The target is the UPF0178 protein MJA45_10760 from Paenibacillaceae.

Target sequence: MTNKVIVDADACPVKPEIVRTASAFGIEVWMVASFDHRLAPAEGVKVIQVDRSDQSVDLYIANRIGKGDILVTQDFGLATIGLAKQAVVLSNRGQVYTDRTINFLLENRHEQAKKRRGGKHTKGPRPFTDEDRQRFQQTLTKVLKVLQENLQV

Starting minibinder sequence: DDEEEEYERLRRAMFRLIRRFERLEDSLDEDDYNIYRHIFRLLYSLLSNYKPFRGDPELYREMERLFRALQ

Co-folded model of the target and the binder:
Amino acid sequence: MTNKVIVDADACPVKPEIVRTASAFGIEVWMVASFDHRLAPAEGVKVIQVDRSDQSVDLYIANRIGKGDILVTQDFGLATIGLAKQAVVLSNRGQVYTDRTINFLLENRHEQAKKRRGGKHTKGPRPFTDEDRQRFQQTLTKVLKVLQENLQV
Amino acid sequence: DDEEEEYERLRRAMFRLIRRFERLEDSLDEDDYNIYRHIFRLLYSLLSNYKPFRGDPELYREMERLFRALQ
């Protein structure tokens, strides 16, 4: 069984980290992007370009996730699907999704919306940082080490 | 690996999200509605590609009701 790192690439700030890390483990990367977004080809990187319709990138990815793949996404729908298809799902900030994590993030959005309707101030999303980039690379490395160990022996 | 098992895992995830949406519906703003609508459309489109989908009228009826509410 050949696993891959599949990426929702349109808004992914960690593409270089994905490519470098995946290359070190010899795992293929699938970069899925909308039609008008061009990505440079690279060794070990499969660039997939889809229509700019409402869900085309997400639906392409959802149909192609396999068991044991690594999915990189910020989309809660894709994350839910990836987990149900038994993939490992990472955010762009290096968080590993679980069903509990997704439920928490959805609950946090709901609680923030209730506070805004009640006139309370809430925090917005924090900016993407170099620490987030480093955390992502460390998390992906850890995930790929586990995958590599499970395929050996 | 079994297409039927994968379908059931996805279906279960779908129904969990539907129950959450229904509990929270009165409290959701437009941005939250859009997130749930996106998730439901994606999951339903994916599930429709599985063989067990053809024999699952409960899912079809629930999604028809849900999409009407999400307009």
């Amino acid at each position: 069984m050949t696993n891959k790192v599949i990426v929702d690439a349109d808004a992914c700030p960690v593409k270089p980290e994905i490519v470098r890390t995946a290359s070190a483990f010899g795992i293929e990367v699938w970069m899925v992007a909308s039609f008008d977004h061009r990505l440079a080809p690279a060794e070990g990187v499969k660039v997939i370009q889809v229509d700019r319709s409402d869900q085309s990138v997400d639906l392409y990815i959802a149909n192609r996730i396999g068991k044991g793949d690594i999915l990189v996404t910020q989309d809660f729908g894709l994350a839910t699907i990836g987990l149900a298809k038994q993939a490992v799902v990472l955010s762009n900030r290096g968080q590993v999704y679980t069903d509990r994590t997704i439920n928490f993030l959805l609950e946090n959005r709901h609680e923030q919306a209730k506070k805004r309707r009640g006139g309370k101030h809430t925090k917005g999303p924090r900016p993407f940082t170099d620490e987030d980039r480093q955390r992502f690379q460390q998390t992906l490395t850890k995930v790929l080490k586990v995958l590599q160990e499970n395929l050996q022996v | 690996d079994d297409e039927e098992e994968e379908y059931e895992r996805l279906r279960r995830a779908m129904f969990r999200l539907i129950r959450r949406f229904e509990r929270l519906e009165d409290s959701l703003d437009e941005d939250d509605y859009n997130i749930y609508r996106h998730i439901f459309r994606l999951l339903y489109s994916l599930l429709s590609n599985y063989k067990p989908f053809r024999g699952d009228p409960e899912l079809y009826r629930e999604m028809e009701r849900l999409f009407r509410a999400l307009q």

All structures and effects on binding described here are computed, and none has been measured.

## Mutant 1

The binder receives R to Y at position 20, R to N at position 41 and L to W at position 46. Originally, R20 and R41 form salt bridges with target E107 and D54, respectively, and L46 rests against target A62, N63 and I81.

Predicted binding is much weaker, so the starting design remains the incumbent. Y20 hydrogen-bonds to E107, N41 loses D54, and W46 extends to target K85. Lost charge pairing or the bulky indole could be responsible.

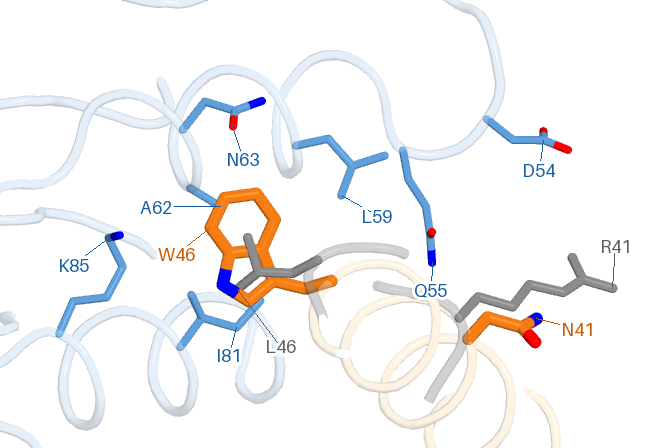
L to W at position 46 and R to N at position 41 near target D54, A62, N63 and I81, with old side chains gray, new ones orange and target residues blue. Here and below, any dashes link polar atoms that lie close in one sampled model; the text goes by what most predictions agree on, which may be fewer bonds.

## Mutant 2

The replacements are E to A at position 6, L to F at position 28 and L to W at position 42. E6 touches target K85, L28 grazes target H110 and R117, and L42, in helix 2, sits among target D58, L59, G77, L78 and I81.

The mutant scores far below the incumbent. It cannot be placed reliably on the target, perhaps because tryptophan overfills the space around position 42.

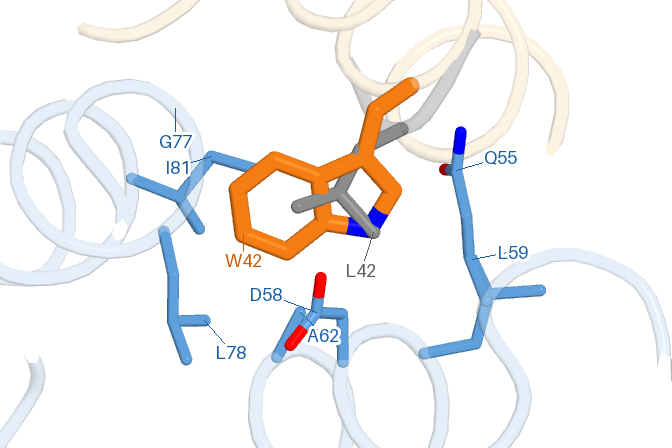
L to W at position 42 among target D58, L59, G77, L78 and I81.

## Mutant 3

This mutant combines R to H at position 9, R to Y at position 20 and S to L at position 27. R9 hydrogen-bonds to target Q86 and the A84 backbone, R20 pairs with target E107, and loop residue S27 contacts target K114 and R117.

The combination is predicted to weaken binding greatly. H9 loses both hydrogen bonds, Y20 turns to target N103, and L27 lacks the backbone hydrogen bond to R117. These scattered polar losses may add up.

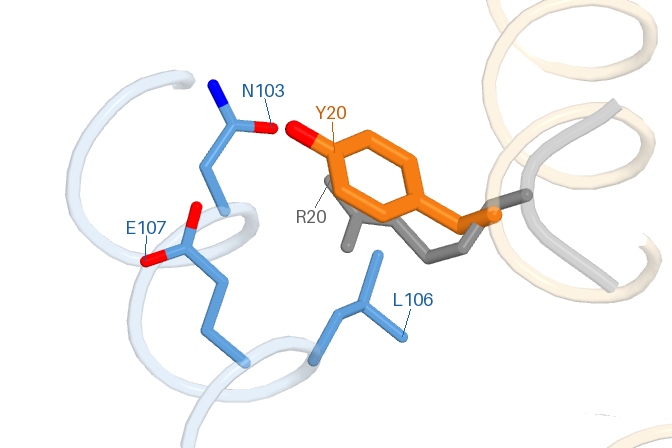
R to Y at position 20 beside target N103, L106 and E107.

## Mutant 4

R to H at position 9 now accompanies L to I at position 24 and S to Q at position 27. On the target, R9 meets A84 and Q86, L24 meets H110, and S27 meets K114 and R117.

Predicted binding is far weaker. H9 keeps its hydrogen bonds this time, but I24 leaves the target and Q27 touches only H110. Poorer anchoring at the end of helix 1 is a possible cause.

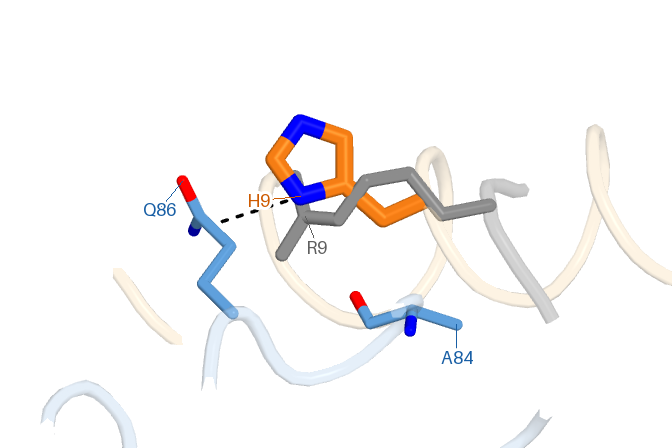
R to H at position 9 beside target A84 and Q86.

## Mutant 5

Helix 1 receives L to F at position 10, L to Y at position 17 and R to N at position 20. L10 lies against target I81 and A84, L17 skims target T80 and L106, and R20 pairs with target E107.

This mutant scores well below the incumbent, by a large margin. F10 adds target K85 and Y17 hydrogen-bonds to T80, but the salt bridges from binder positions 20 and 41 disappear. The larger rings may shift how both helices sit.

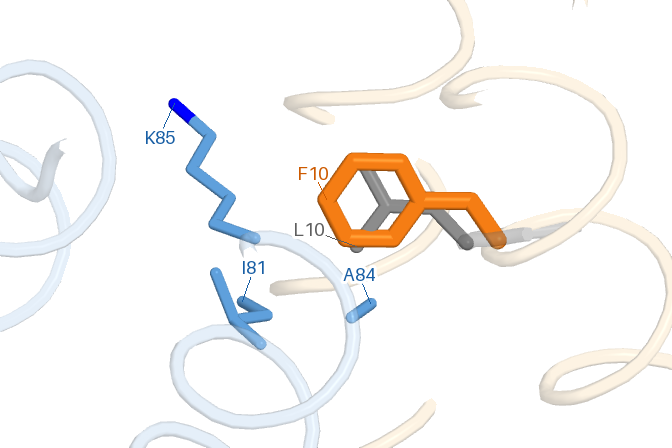
L to F at position 10 near target I81, A84 and K85.

## Mutant 6

L to F at position 28 is tested alone. This loop leucine only brushes target H110 and R117.

Predicted binding is essentially unchanged, and the incumbent stays. F28 settles against H110, while binder D29 switches its salt bridge from target R116 to R117. This tolerance suggests that mutant 2 suffers from its other replacements.

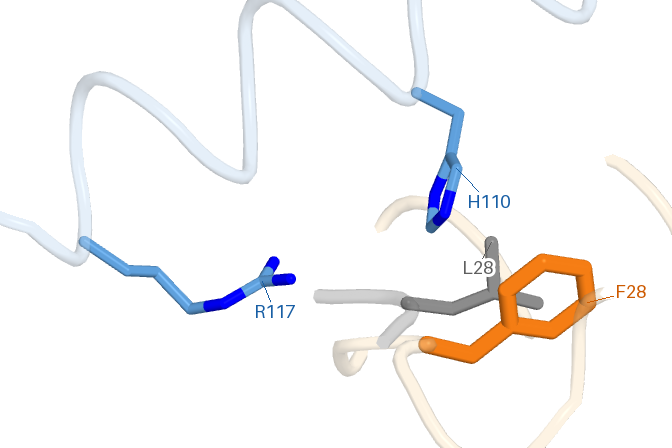
L to F at position 28 near target H110 and R117.

## Mutant 7

The replacement is L to E at position 10, where leucine covers target I81 and A84.

It is predicted to weaken binding sharply, and no dependable bound arrangement emerges. A carboxylate probably pays a high price for shedding water against this nonpolar patch.

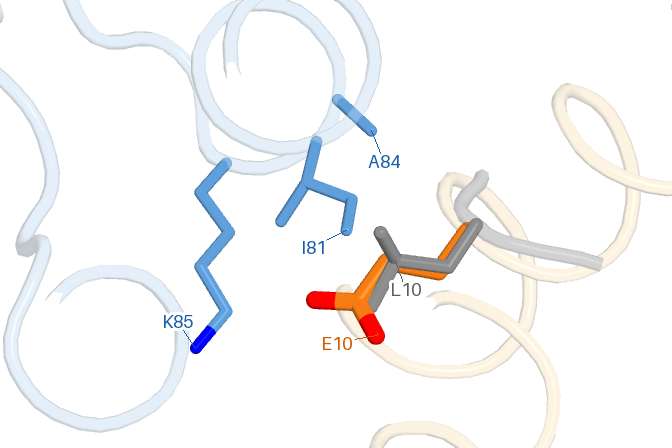
L to E at position 10 near target I81, A84 and K85.

## Mutant 8

The mutant carries R to K at position 9, Y to R at position 36 and L to V at position 46. R9 hydrogen-bonds to target A84 and Q86, Y36 grazes target L106, and L46 contacts target A62, N63 and I81.

It scores below the incumbent. K9 loses the bond to the A84 backbone, R36 finds no lasting partner, and V46 no longer touches N63. Shorter reach at positions 9 and 46 may contribute.

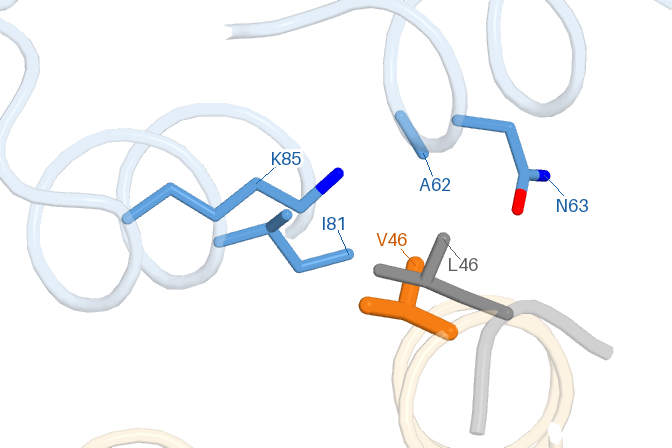
L to V at position 46 near target A62, N63 and I81.

## Mutant 9

R to K at position 20 alters a residue that touches target L106 and pairs with target E107.

The mutant scores level with the incumbent and is not adopted. K20 preserves both interactions and hydrogen-bonds to target N103, so another long, positive side chain apparently serves equally well.

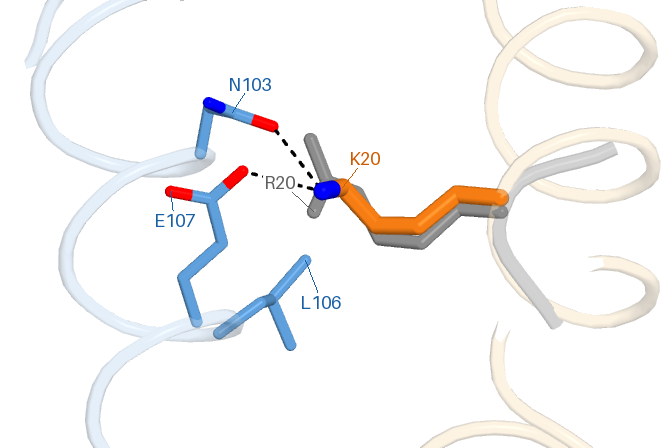
R to K at position 20 beside target N103, L106 and E107.

## Mutant 10

The replacements are L to D at position 24, D to Q at position 29 and N to A at position 49. L24 touches target H110, D29 pairs with target R116, and N49 hydrogen-bonds to target N63.

Predicted binding is much weaker. D24 lies near the like-charged target E107, Q29 touches target R117 without a salt bridge, and A49 loses N63. Repulsion and lost polar contacts are both plausible causes.

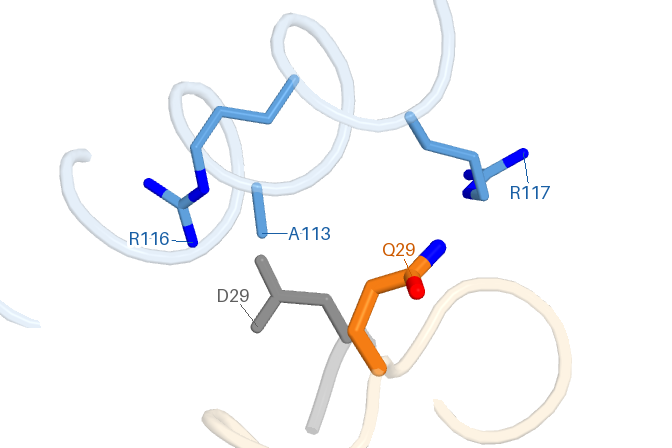
D to Q at position 29 near target A113, R116 and R117.

## Mutant 11

This mutant combines R to M at position 20, S to D at position 27 and S to K at position 45. R20 contacts target L106 and E107, S27 contacts target K114 and R117, and S45 touches target L59.

Predicted binding is stronger, and all three replacements enter the new incumbent. M20 lies along target N103, L106 and E107, and D27 forms a salt bridge with R117. K45 keeps L59, pairs with target D54 and hydrogen-bonds to target Q55. The new charge pairs may outweigh the one lost at position 20, although no replacement is isolated.

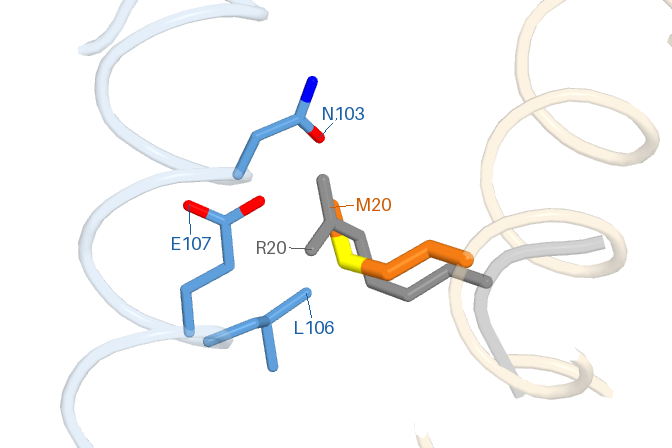
R to M at position 20 beside target N103, L106 and E107.

## Mutant 12

R to K at position 16 changes a helix 1 residue that lies against target D99 in a salt bridge.

The replacement is predicted to weaken binding. K16 keeps the bridge with less close contact, and binder M20 slips off target E107. These small differences do not clearly explain the result.

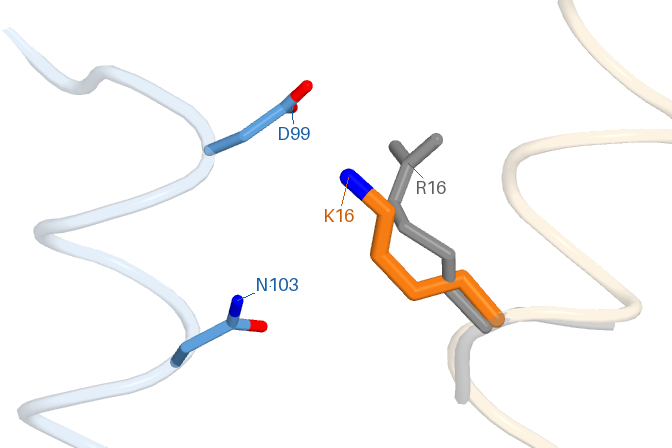
R to K at position 16 near target D99 and N103.

## Mutant 13

Helix 2 receives D to E at position 31, D to Y at position 32 and K to W at position 45. D31 grazes target R109, D32 pairs with it, and K45 engages target D54, Q55 and L59.

The mutant scores far below the incumbent, and its placement on the target is uncertain. Exchanging two salt-bridging residues for bulky aromatics is a possible cause.

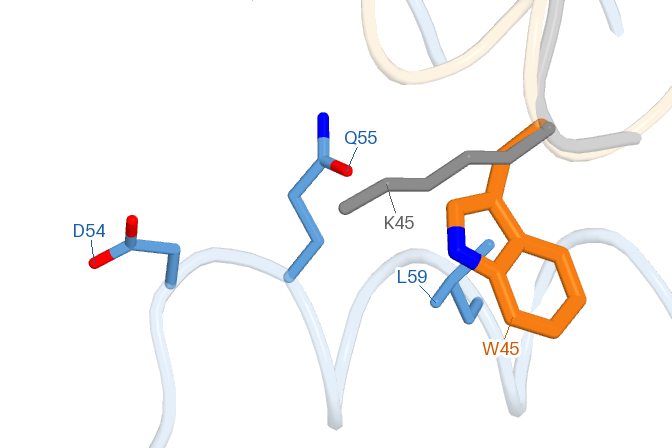
K to W at position 45 near target D54, Q55 and L59.

## Mutant 14

The replacements are D to E at position 32, I to F at position 35 and L to F at position 43. D32 and I35 contact target R109, and L43 touches target I81.

Together they are predicted to strengthen binding, and the mutant becomes the incumbent. E32 reaches target H110 and R117, F35 spreads across target F76, G77, L106 and R109, and F43 covers target T80 and I81. The rings probably fill this largely nonpolar surface better, though E32 may share the credit.

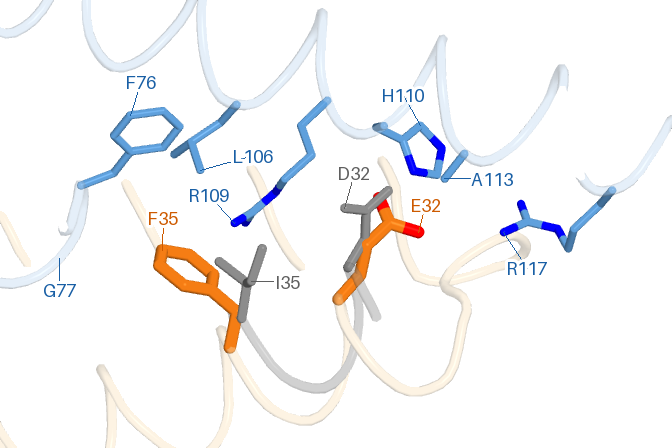
I to F at position 35 and D to E at position 32 near target F76, L106, R109, H110 and R117.

## Mutant 15

I to T at position 39 alters the middle of helix 2, where isoleucine touches target G77 and I81.

This mutant scores above the incumbent and replaces it. T39 touches only G77, and binder E32 loses its bridge to target R117, so the contacts do not explain the gain. A smaller side chain may simply sit more comfortably against the glycine backbone.

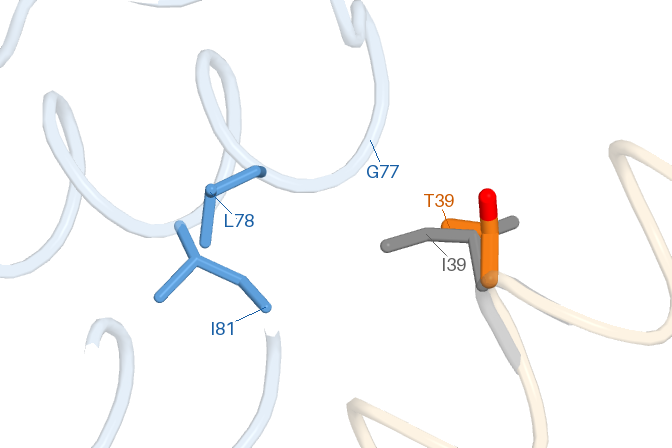
I to T at position 39 near target G77, L78 and I81.

## Mutant 16

The mutant carries L to M at position 28, H to D at position 38 and K to E at position 51. L28 skims target H110 and R117, H38 hydrogen-bonds to target Q55 and D58, and K51, in helix 3, has no persistent partner.

Predicted binding is about the same, and the incumbent stays. D38 retains only the backbone hydrogen bond to Q55, while M28 and E51 remain peripheral. The histidine's side-chain bonds may be dispensable, or offset by a new bridge from binder D29 to target R117.

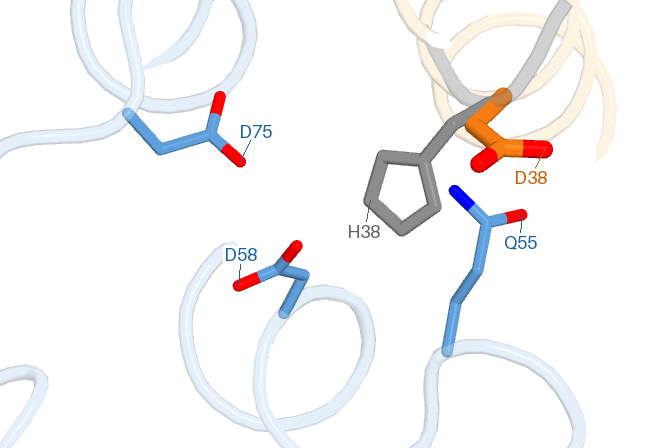
H to D at position 38 near target Q55, D58 and D75.

## Mutant 17

F to W at position 35 enlarges the ring facing target F76, G77, L106 and R109.

The mutant scores on a par with the incumbent, which keeps F35. W35 holds the same neighbors and hydrogen-bonds to target D75, while binder T39 loses G77. Either ring seems to cover the patch adequately.

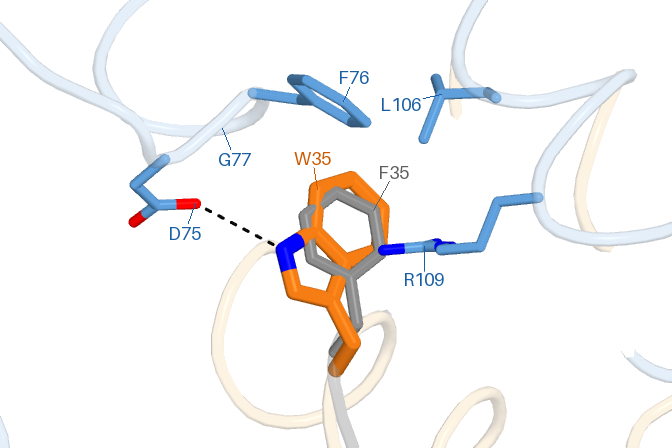
F to W at position 35 among target D75, F76, G77, L106 and R109.

## Mutant 18

Helix 1 receives R to N at position 16, M to L at position 20 and L to A at position 24. R16 pairs with target D99, M20 touches target N103 and L106, and L24 touches target H110.

Predicted binding hardly changes, and the replacements are not kept. N16 disengages, L20 contacts target N103 and E107, and A24 still reaches H110. The D99 bridge therefore appears unnecessary in this background.

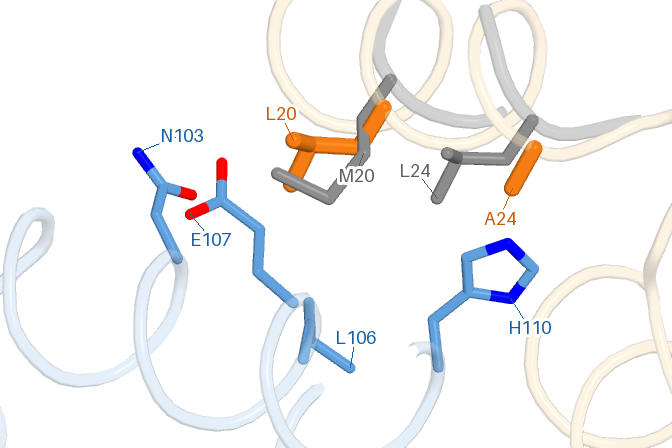
M to L at position 20 and L to A at position 24 near target N103, L106, E107 and H110.

## Mutant 19

R to W at position 16 replaces the arginine paired with target D99.

The mutant scores about even with the incumbent and is not adopted. W16 lies against target I102, N103 and L106, so nonpolar contact may substitute for the charge pair.

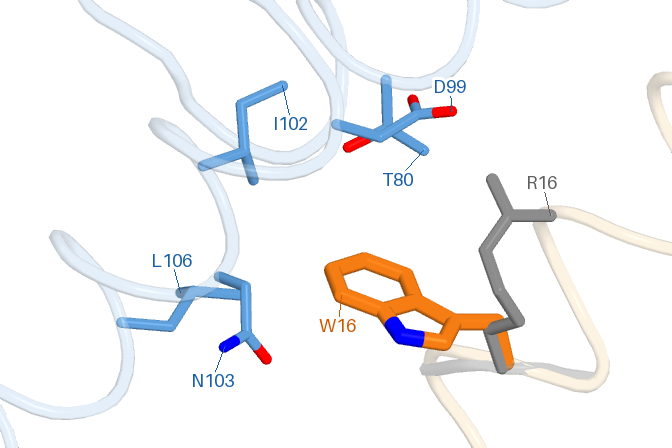
R to W at position 16 near target D99, I102, N103 and L106.

## Resulting design and target preferences

The best design is mutant 15, which carries M20, D27, E32, F35, T39, F43 and K45. Its predicted binding is far stronger than that of the starting design, and its interface is modelled with confidence.

Final sequence: DDEEEEYERLRRAMFRLIRMFERLEDDLDEDEYNFYRHTFRLFYKLLSNYKPFRGDPELYREMERLFRALQ

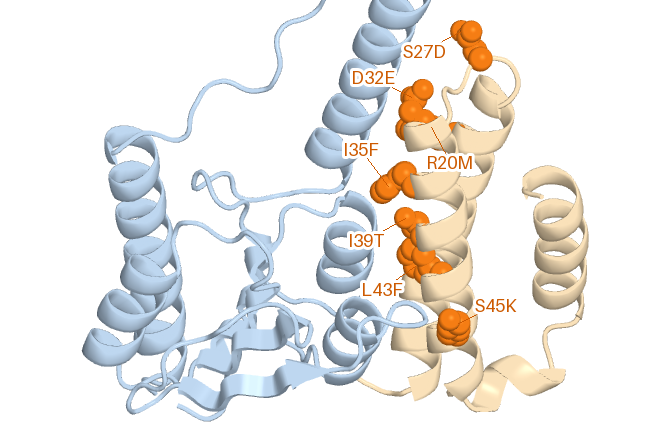
The final complex, with the target pale blue, the binder pale orange and side chains that differ from the start as orange spheres.

The predictions favor a binder that covers the target surface around L59, F76, I81, A84 and L106 with well-fitted nonpolar side chains. Leucines at binder positions 10, 42 and 46 supply much of this cover, together with an aromatic ring at 35 and phenylalanine at 43. At position 39, opposite target G77, threonine is favored over isoleucine.

Around this core, the favored design places R9 against target A84 and Q86, D27 and E32 near target R117 and H110, and K45 near target D54 and Q55. The evidence for these choices, and for introducing the rings, comes from combined replacements. Binder positions 16, 20, 28 and 38 allow some variation, although lysine at 16 is predicted to weaken binding.

The clearest thing to avoid is a negative charge at position 10. With less certainty, because each appears only alongside other replacements, the predictions also disfavor tryptophan at 42, 45 or 46, tyrosine at 20, and aspartate at 24 beside target E107.